Designing an antibody Fv against a Pseudomonas DUF551 domain-containing protein

The target is a DUF551 domain-containing protein from Pseudomonas, or possibly one domain of it: MSQWIKCSDRLPGDELDGMMVIVAVQHCRRGLIAEADIWRKGKRKGSFDFWSKATHWQPLPAPPDADELEQQAQHQGKAVKP

The starting Fv, with its heavy (H:) and light (L:) chains each numbered sequentially: VH: QVQLQESGPGLVKPSETLSLTCTVSGFSDSDDKFHWVRQAPGKGLEWLGVIDYDGDAEYNTPFTSRLTISVDTSKNQFSLKLSSVTAADTAVYYCARQESPSDTHWGQGTLVTVSS VL: EIVLTQSPDFQSVTPKEKVTITCRASQSLGNRLHWYQQKPDQSPKLLIKHASTLESGIPSRFSGSGSGTDFTLTINSLEAEDAATYYCQQGLYRPWTFGQGTKLEIK

Modelled complex:
């Protein structure tokens, strides 16, 4: 479920200050790209650290399910939880 | 190809303003960031600040009262002014073009000596 | 501000030996740590970006590893031209910060 948010509709909120997000940028040489960047609240208004002309953003995806990773480790013989 | 050329006086008197220009030739993206970094003789590298083509600048905290970075987009020039200089400001000054979060290209640097 | 601490400050090395330089960050950088080489009277030259990605034109004897707070630059089979000062650098957070440098000399 891809949830791109148009920067013209809504920028990241204060709770994401200093945190990584994913941005979409129309790059003049590389075409449409997706990159990680830091959101910064700033003094007057927020901005992305590098991709200041990003058109869309989304939060970082959640990591893989912890139970799934634990199960994979057990199959590799890394089994035992303390 | 994009080239960076630092220019300005090599000698500045104490208490005066150090003024440098970085001229960008060749193609440059409007997303590029331009940084100033300096290196005192025999010392490490010290980040001074950054500016983009919209004129949005950010400065390293020790320099906020003395440093101004500006852009003239009609000339593709980025400028540094450091006021009230002392001998401690003697350094090689680099401009650097950041074209992505990880890709940075440096100019050749220009030595500025602060001396009476 | 993120402090980068390199080790060692200085190393004298015989040609063809393996050299390891470390960089420790005061907080996690993920993989956003870069390595530069600087020879006397020259500007810094990017060697490794994102901890382990070799910059185009850099000899394969250079490699990088690590993530989070602990990073390593390795030179396999040192050559005389590798005598230089090496810096780690982070640009994930502003201000950009650099390690204090590691000077390599050839015995």
């Amino acid at each position: 479920m891809s949830q791109w948010i148009k920067c013209s509709d809504r920028l990241p909120g204060d709770e994401l200050d200093g945190m990584m997000v994913i941005v979409a940028v129309q790059h003049c040489r590389r075409g449409l790209i997706a990159e990680a960047d830091i959101w910064r609240k700033g003094k007057r208004k927020g901005s992305f650290d590098f991709w200041s002309k990003a058109t869309h953003w989304q939060p970082l995806p959640a990591p893989p399910d912890a139970d799934e990773l634990e199960q994979q480790a057990q199959h590799q013989g890394k089994a035992v939880k303390p | 190809q994009v080239q960076l050329q630092e220019s300005g006086p090599g000698l500045v008197k104490p208490s005066e303003t150090l003024s440098l220009t970085c001229t960008v030739s060749g193609f440059s993206d409007s997303d590029d960031k331009f940084h100033w970094v300096r290196q005192a003789p025999g010392k490490g590298l010290e980040w001074l600040g950054v500016i983009d083509y919209d004129g949005d600048a950010e400065y390293n905290t020790p320099f906020t009262s003395r440093l101004t970075i500006s852009v003239d987009t009609s000339k593709n020039q980025f400028s540094l002014k450091l006021s009230s200089v002392t001998a401690a400001d003697t350094a090689v000054y680099y401009c650097a073009r950041q074209e992505s979060p990880s890709d940075t290209h440096w100019g050749q640097g220009t030595l500025v000596t602060v001396s009476s | 501000e993120i402090v980068l601490t390199q080790s060692p400050d200085f190393q004298s090395v015989t040609p063809k030996e393996k050299v390891t330089i470390t960089c420790r960050a005061s907080q996690s950088l993920g993989n956003r740590l870069h390595w530069y080489q600087q020879k006397p009277d020259q500007s810094p030259k990017l060697l490794i970006k994102h901890a382990s990605t070799l910059e185009s034109g850099i000899p394969s004897r250079f490699s990088g590893s690590g993530s989070g707070t602990d990073f390593t630059l390795t030179i396999n089979s040192l050559e005389a031209e590798d005598a230089a000062t090496y810096y780690c650098q982070q640009g994930l957070y502003r201000p950009w910060t650099f390690g204090q440098g590691t000077k390599l000399e050839i015995k």

All structures and changes in binding described here are computed predictions, not measurements.

Problem 1. For binding to the target, is the L:Tyr93Arg variant of the starting design a predicted upgrade or downgrade?

Solution. A predicted upgrade. In CDR-L3, the tyrosine only grazes target Gly18 and Arg40, whereas the arginine forms a salt bridge with target Asp17. A long, positive side chain appears to turn a marginal position into a useful charge pair. The change is carried forward, and this variant becomes the running best.

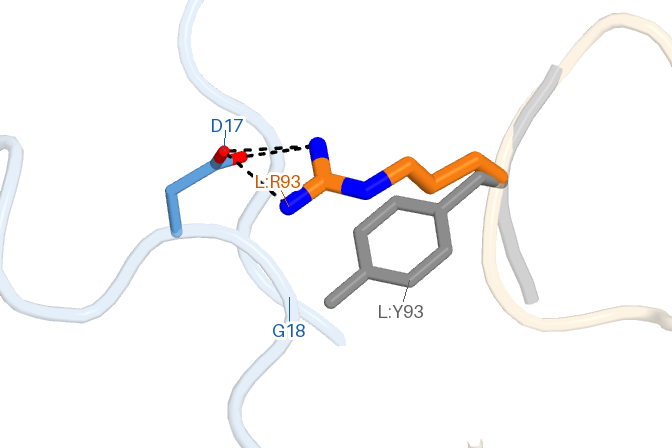
L:Tyr93Arg beside target Asp17 and Gly18, with the earlier binder laid onto the new pose, the old side chain in gray, the new one in orange and target residues in blue. Each close-up shows one of several predicted models, with close polar atoms joined by dashes; the discussion ignores those that don't recur across predictions.

Problem 2. Tell me whether the running best gains or loses predicted affinity with H:Ser100Pro.

Solution. It loses a great deal of predicted affinity. This CDR-H3 serine only brushes target Phe50, yet with proline the binder cannot be placed confidently on the target. Proline restricts the backbone and removes its amide hydrogen, so the damage may come from a distorted loop more than from a lost contact. Serine stays.

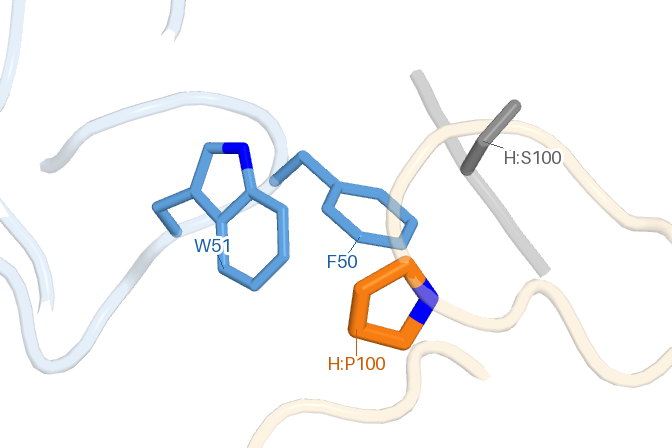
H:Ser100Pro, shown with target Phe50 and Trp51.

Problem 3. What verdict would you give H:Gln98Thr for binding the target?

Solution. Unfavourable; predicted binding goes down. Both glutamine and threonine at this CDR-H3 position rest against target Phe50, so the contacts alone do not explain the loss. The shorter, branched threonine may fit the ring less well. The running best keeps glutamine.

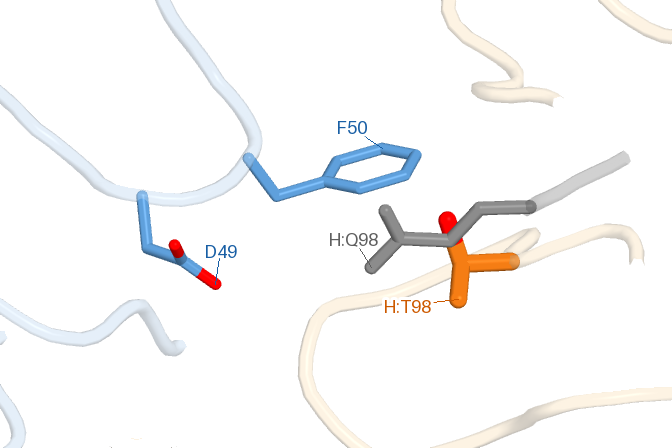
H:Gln98Thr, shown with target Asp49 and Phe50.

Problem 4. Is there any binding benefit from H:Gln98Phe?

Solution. None. It is predicted to be a severe liability. An aromatic ring might seem a natural partner for target Phe50, but the glutamine's packing gives way to a complex with no reliable arrangement. Since a smaller and a bulkier residue both do worse, the site seems to suit glutamine's slender, flexible shape or its polar tip. The change is dropped.

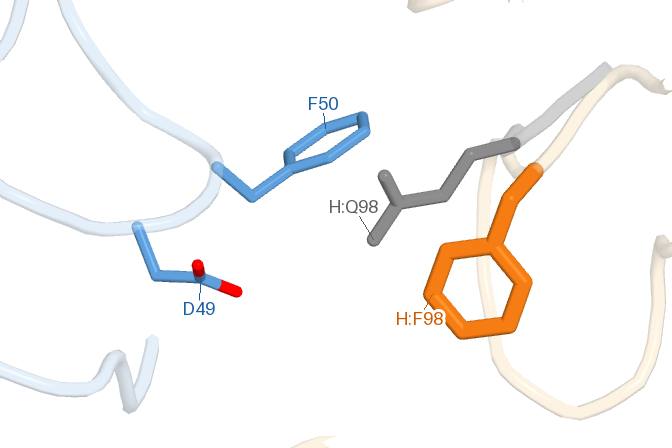
H:Gln98Phe laid onto the earlier design's pose, with target Asp49 and Phe50.

Problem 5. Say what H:Asp31Val does to the interaction with the target.

Solution. It loosens the modelled interaction. The CDR-H1 aspartate lies against target Phe50 and Trp51, while valine keeps only the Trp51 contact. Elsewhere, the salt bridge from H:Glu58 to target Arg40 disappears, and either loss could contribute. A more hydrophobic residue is not automatically a better neighbour for aromatic rings. Aspartate remains.

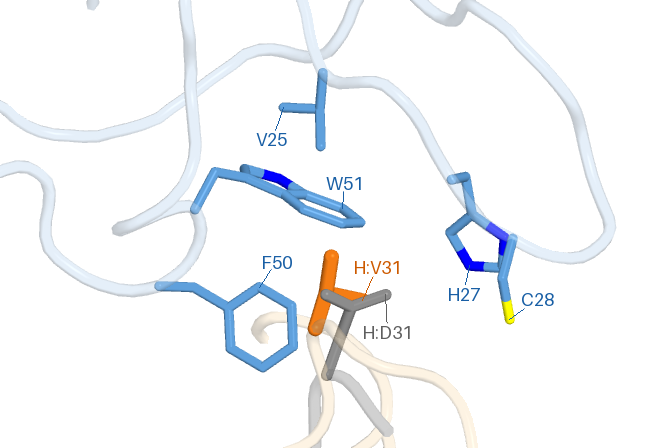
H:Asp31Val among target Val25, His27, Cys28, Phe50 and Trp51.

Problem 6. For binding to the target, is the H:Glu58Trp variant an upgrade or a downgrade?

Solution. A predicted downgrade. In the running best, this CDR-H2 glutamate forms a salt bridge with target Arg40. Tryptophan can stack against arginine in principle, but here it leaves the binder's placement uncertain. The lost negative charge, the added bulk or both may be responsible. Glutamate is retained.

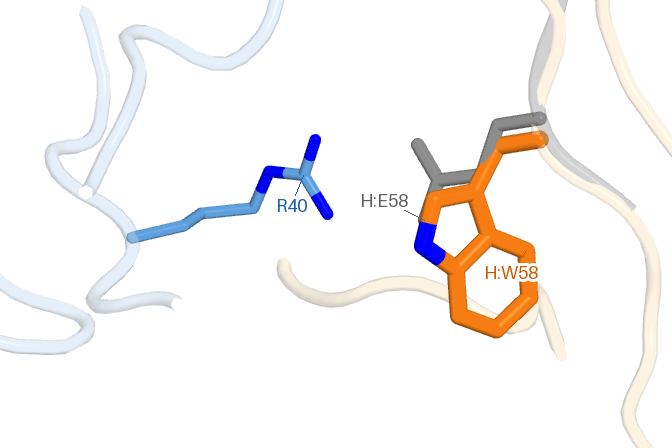
H:Glu58Trp laid onto the earlier design's pose, with target Arg40.

Problem 7. Tell me whether the L:Arg94Gln variant gains or loses affinity for the target.

Solution. It is predicted to lose affinity. The CDR-L3 arginine forms a salt bridge with target Asp49 and a hydrogen bond to that residue's backbone, and it lies against target Arg40 despite their like charges. Glutamine only skims these residues. In addition, H:Glu58 loses its bridge to target Arg40, and the positive L:Arg93 ends up near that same arginine. The hold on target Asp49 seems to be worth more than relief from repulsion, and L:Arg94 stays.

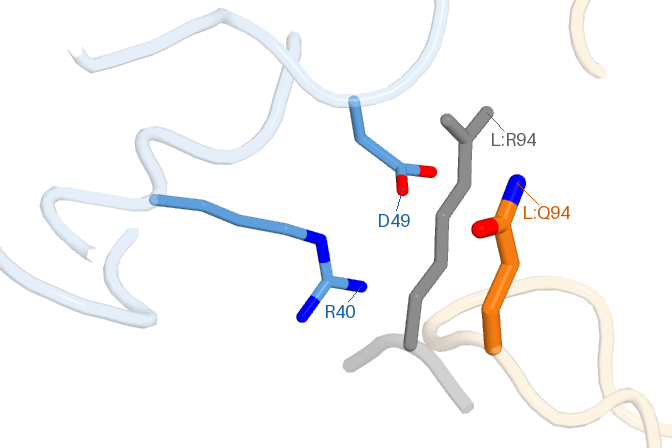
L:Arg94Gln, shown with target Arg40 and Asp49.

Problem 8. What verdict would you give H:Pro101Ile for binding the target?

Solution. Neutral; predicted binding is about flat. The CDR-H3 proline sits against target Phe50, whereas isoleucine leans on target Met20 and Asp37. One patch of packing appears to be exchanged for another of similar value. The running best keeps proline.

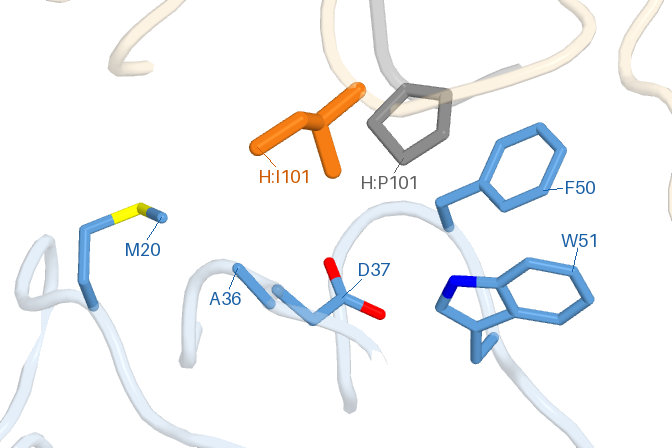
H:Pro101Ile among target Met20, Ala36, Asp37, Phe50 and Trp51.

Problem 9. Is there any binding benefit from H:Asp29Ile?

Solution. None. It is a predicted liability. This CDR-H1 aspartate makes a hydrogen bond to target His27, touches target Cys28 and forms a salt bridge with target Arg29. Isoleucine still fits against target His27 and Cys28, but a hydrocarbon side chain can supply neither polar interaction. That probably accounts for the loss, and the change is discarded.

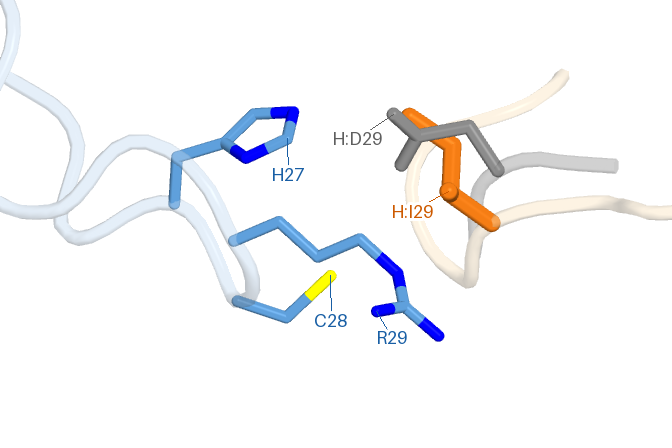
H:Asp29Ile beside target His27, Cys28 and Arg29.

Problem 10. Say what H:Glu58Tyr does to the interaction with the target.

Solution. It loosens the predicted interaction. The glutamate that pairs with target Arg40 is gone, and no dependable binding geometry emerges. Tyrosine's hydroxyl can make hydrogen bonds, but it carries no charge. Together with the tryptophan variant, this suggests that the position prefers an acid to a large neutral ring. Glutamate again stays.

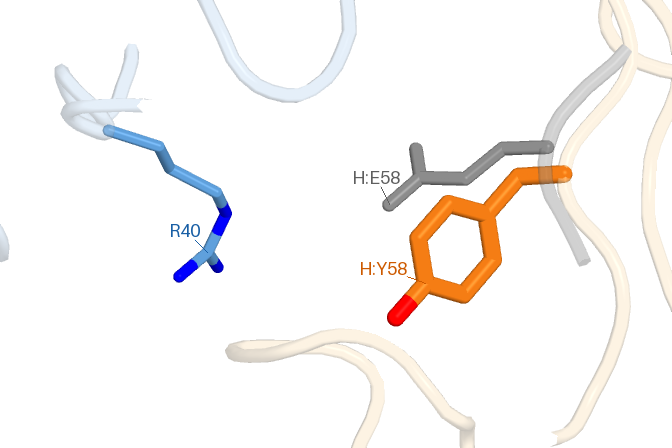
H:Glu58Tyr, shown with target Arg40.

Problem 11. For binding to the target, is the H:Glu99Ile variant an upgrade or a downgrade?

Solution. Neither; the prediction is a sideways move. Glutamate and isoleucine alike make only glancing contact with target Phe50. Swapping a charge for a hydrocarbon with so little effect suggests that this CDR-H3 side chain contributes little to the interface. The running best is unchanged.

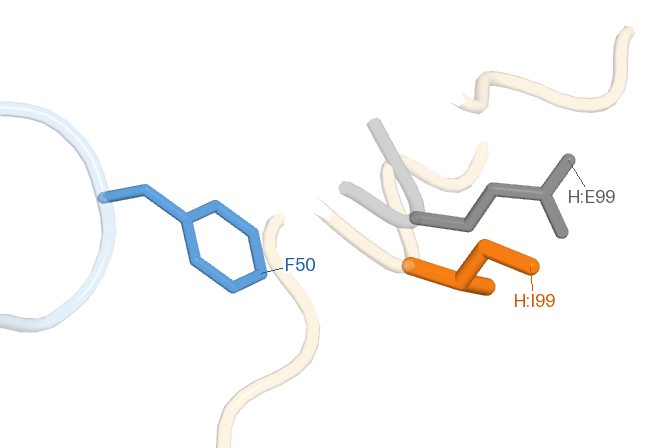
H:Glu99Ile, shown with target Phe50.

Problem 12. Tell me whether the L:Arg94Leu variant gains or loses affinity for the target.

Solution. It loses computed affinity. Leucine makes no lasting contact with the target, giving up the arginine's salt bridge and backbone hydrogen bond to target Asp49. As with glutamine, the bridge from H:Glu58 to target Arg40 goes too, and L:Arg93 now presses against that like-charged target residue. H:Asp29 gains packing with target His27, apparently too little to compensate. Arginine is kept.

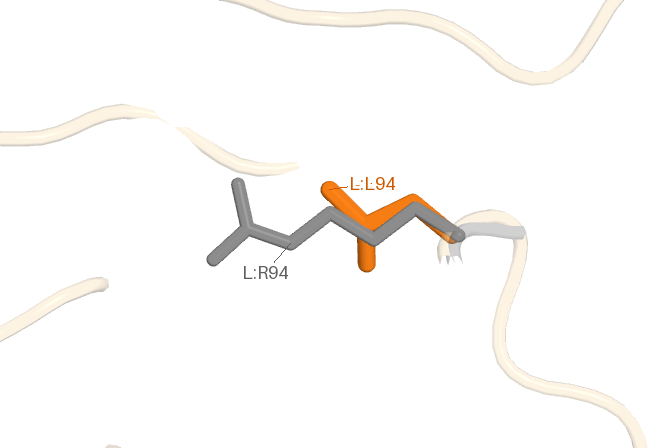
L:Arg94Leu with the earlier binder laid onto the new pose and no target residue near enough to be drawn.

Problem 13. What verdict would you give H:Pro101Asn for binding the target?

Solution. Strongly unfavourable; predicted binding falls sharply. Proline rests on target Phe50, but with asparagine the docking is too uncertain for contacts to be assigned. Because isoleucine is tolerated here, losing proline's rigidity is unlikely to be the whole explanation. More plausibly, this position needs a nonpolar side chain. Proline remains.

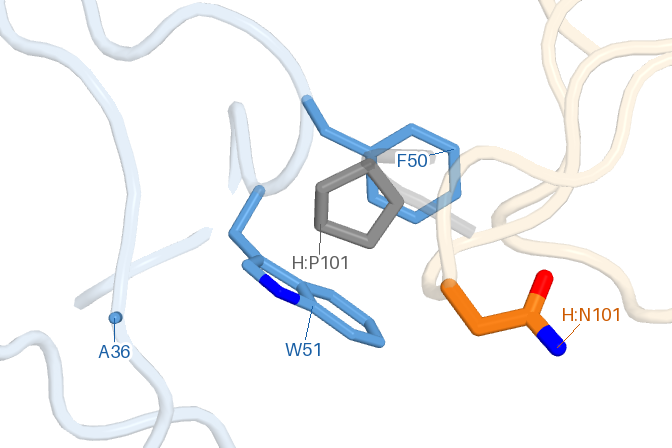
H:Pro101Asn laid onto the earlier design's pose, with target Ala36, Phe50 and Trp51.

Problem 14. Is there any binding benefit from L:Gly30Tyr?

Solution. Yes, a predicted benefit. The CDR-L1 glycine has no side chain and no consistent contact with the target. Tyrosine packs against target Met20 and Ile38, both in strands, and makes a hydrogen bond to the backbone of that methionine. Nearby, L:Arg32 gains a hydrogen bond to the backbone of target Ala36. A ring with a polar tip seems well suited to a surface that offers both hydrophobic side chains and accessible backbone. The change joins L:Tyr93Arg in the running best.

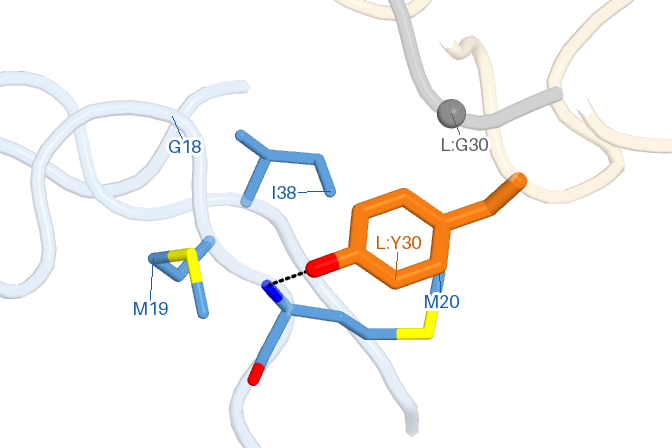
L:Gly30Tyr beside target Gly18, Met19, Met20 and Ile38.

Problem 15. Say what L:Arg94Tyr does to the interaction with the target.

Solution. It greatly loosens the modelled interaction. Tyrosine finds no stable partner on the target, so the salt bridge and backbone hydrogen bond to target Asp49 vanish. H:Lys33 also loses its hydrogen bond to target Ser52, and L:Arg93 its salt bridge with target Asp17. Polar, aliphatic and aromatic replacements all cost contacts elsewhere, which suggests that L:Arg94 helps seat the whole binder. It stays in place.

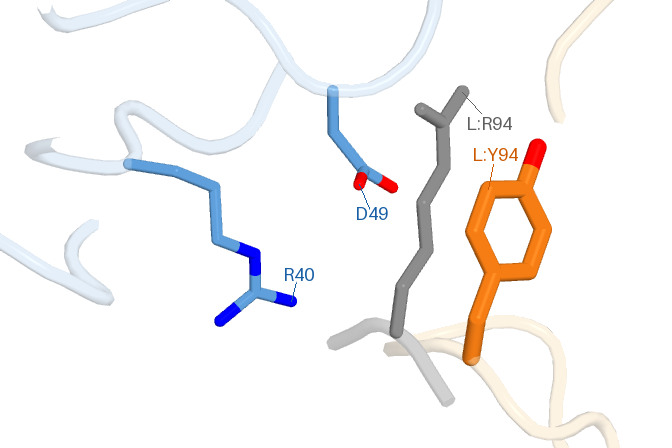
L:Arg94Tyr, shown with target Arg40 and Asp49.

Problem 16. For binding to the target, is the L:Trp96Arg variant an upgrade or a downgrade?

Solution. A predicted upgrade. The CDR-L3 tryptophan does not engage the target steadily, whereas arginine joins L:Arg94 in a salt bridge to target Asp49. Elsewhere, H:Asp29 stops touching target Cys28, and H:Arg97 is no longer close to the like-charged target Arg29. The new charge pair is the likeliest source of the gain, perhaps helped by reduced repulsion. The change is carried forward.

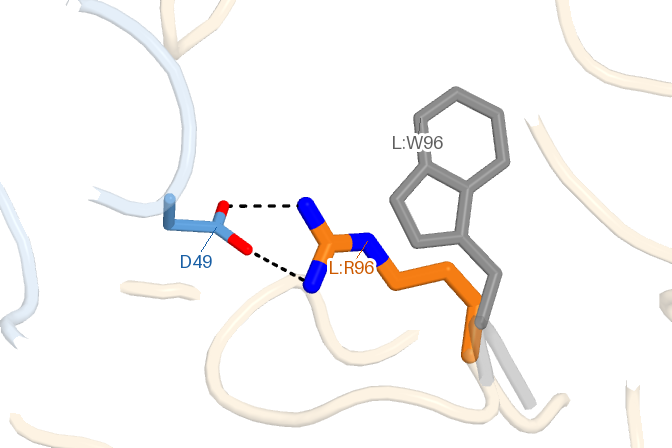
L:Trp96Arg, shown with target Asp49.

The best design overall combines L:Tyr93Arg, L:Gly30Tyr and L:Trp96Arg. It is predicted to bind far better than the starting design, and its interface is modelled with confidence.

Its sequence: VH: QVQLQESGPGLVKPSETLSLTCTVSGFSDSDDKFHWVRQAPGKGLEWLGVIDYDGDAEYNTPFTSRLTISVDTSKNQFSLKLSSVTAADTAVYYCARQESPSDTHWGQGTLVTVSS VL: EIVLTQSPDFQSVTPKEKVTITCRASQSLYNRLHWYQQKPDQSPKLLIKHASTLESGIPSRFSGSGSGTDFTLTINSLEAEDAATYYCQQGLRRPRTFGQGTKLEIK

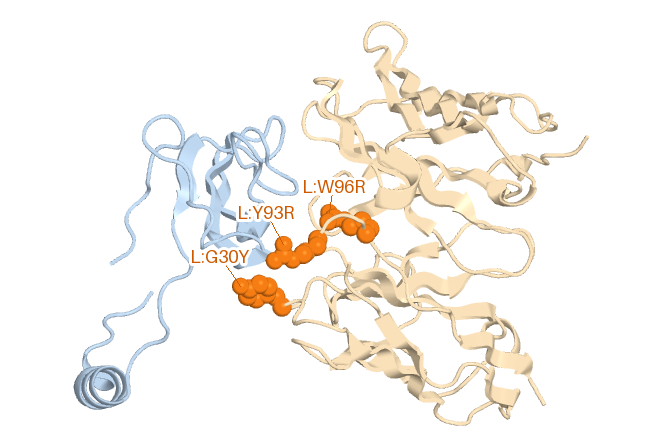
The whole final complex, with the target in pale blue, the binder in pale orange and the side chains that differ from the start as orange spheres.

The predictions favour a binder that surrounds target Phe50 and Trp51 and complements the charges on the target's loops. H:Asp31, H:Lys33, H:Gln98 and H:Pro101 cover the aromatic patch, with H:Lys33 adding hydrogen bonds to target Ser52 and the backbone of target Phe50. Glutamine is the best residue tried at H:98, and H:101 appears to need a nonpolar one, either proline or isoleucine.

Among the charged positions, the predictions favour arginine at L:93 for target Asp17, and at L:94 and L:96 for target Asp49. They favour acids at H:29 for target Arg29 and at H:58 for target Arg40. H:Asp54 also pairs with target Lys53 in the final design, although no variant tests it. On the strands, tyrosine at L:30 covers target Met19, Met20 and Ile38, with L:Leu92 and L:Arg32 making contacts alongside.

Every predicted gain comes from giving a barely engaged light-chain position a side chain that suits the nearby target surface. The changes to avoid are neutral replacements for salt-bridging residues, valine at H:31, threonine or phenylalanine at H:98, proline at H:100 and asparagine at H:101.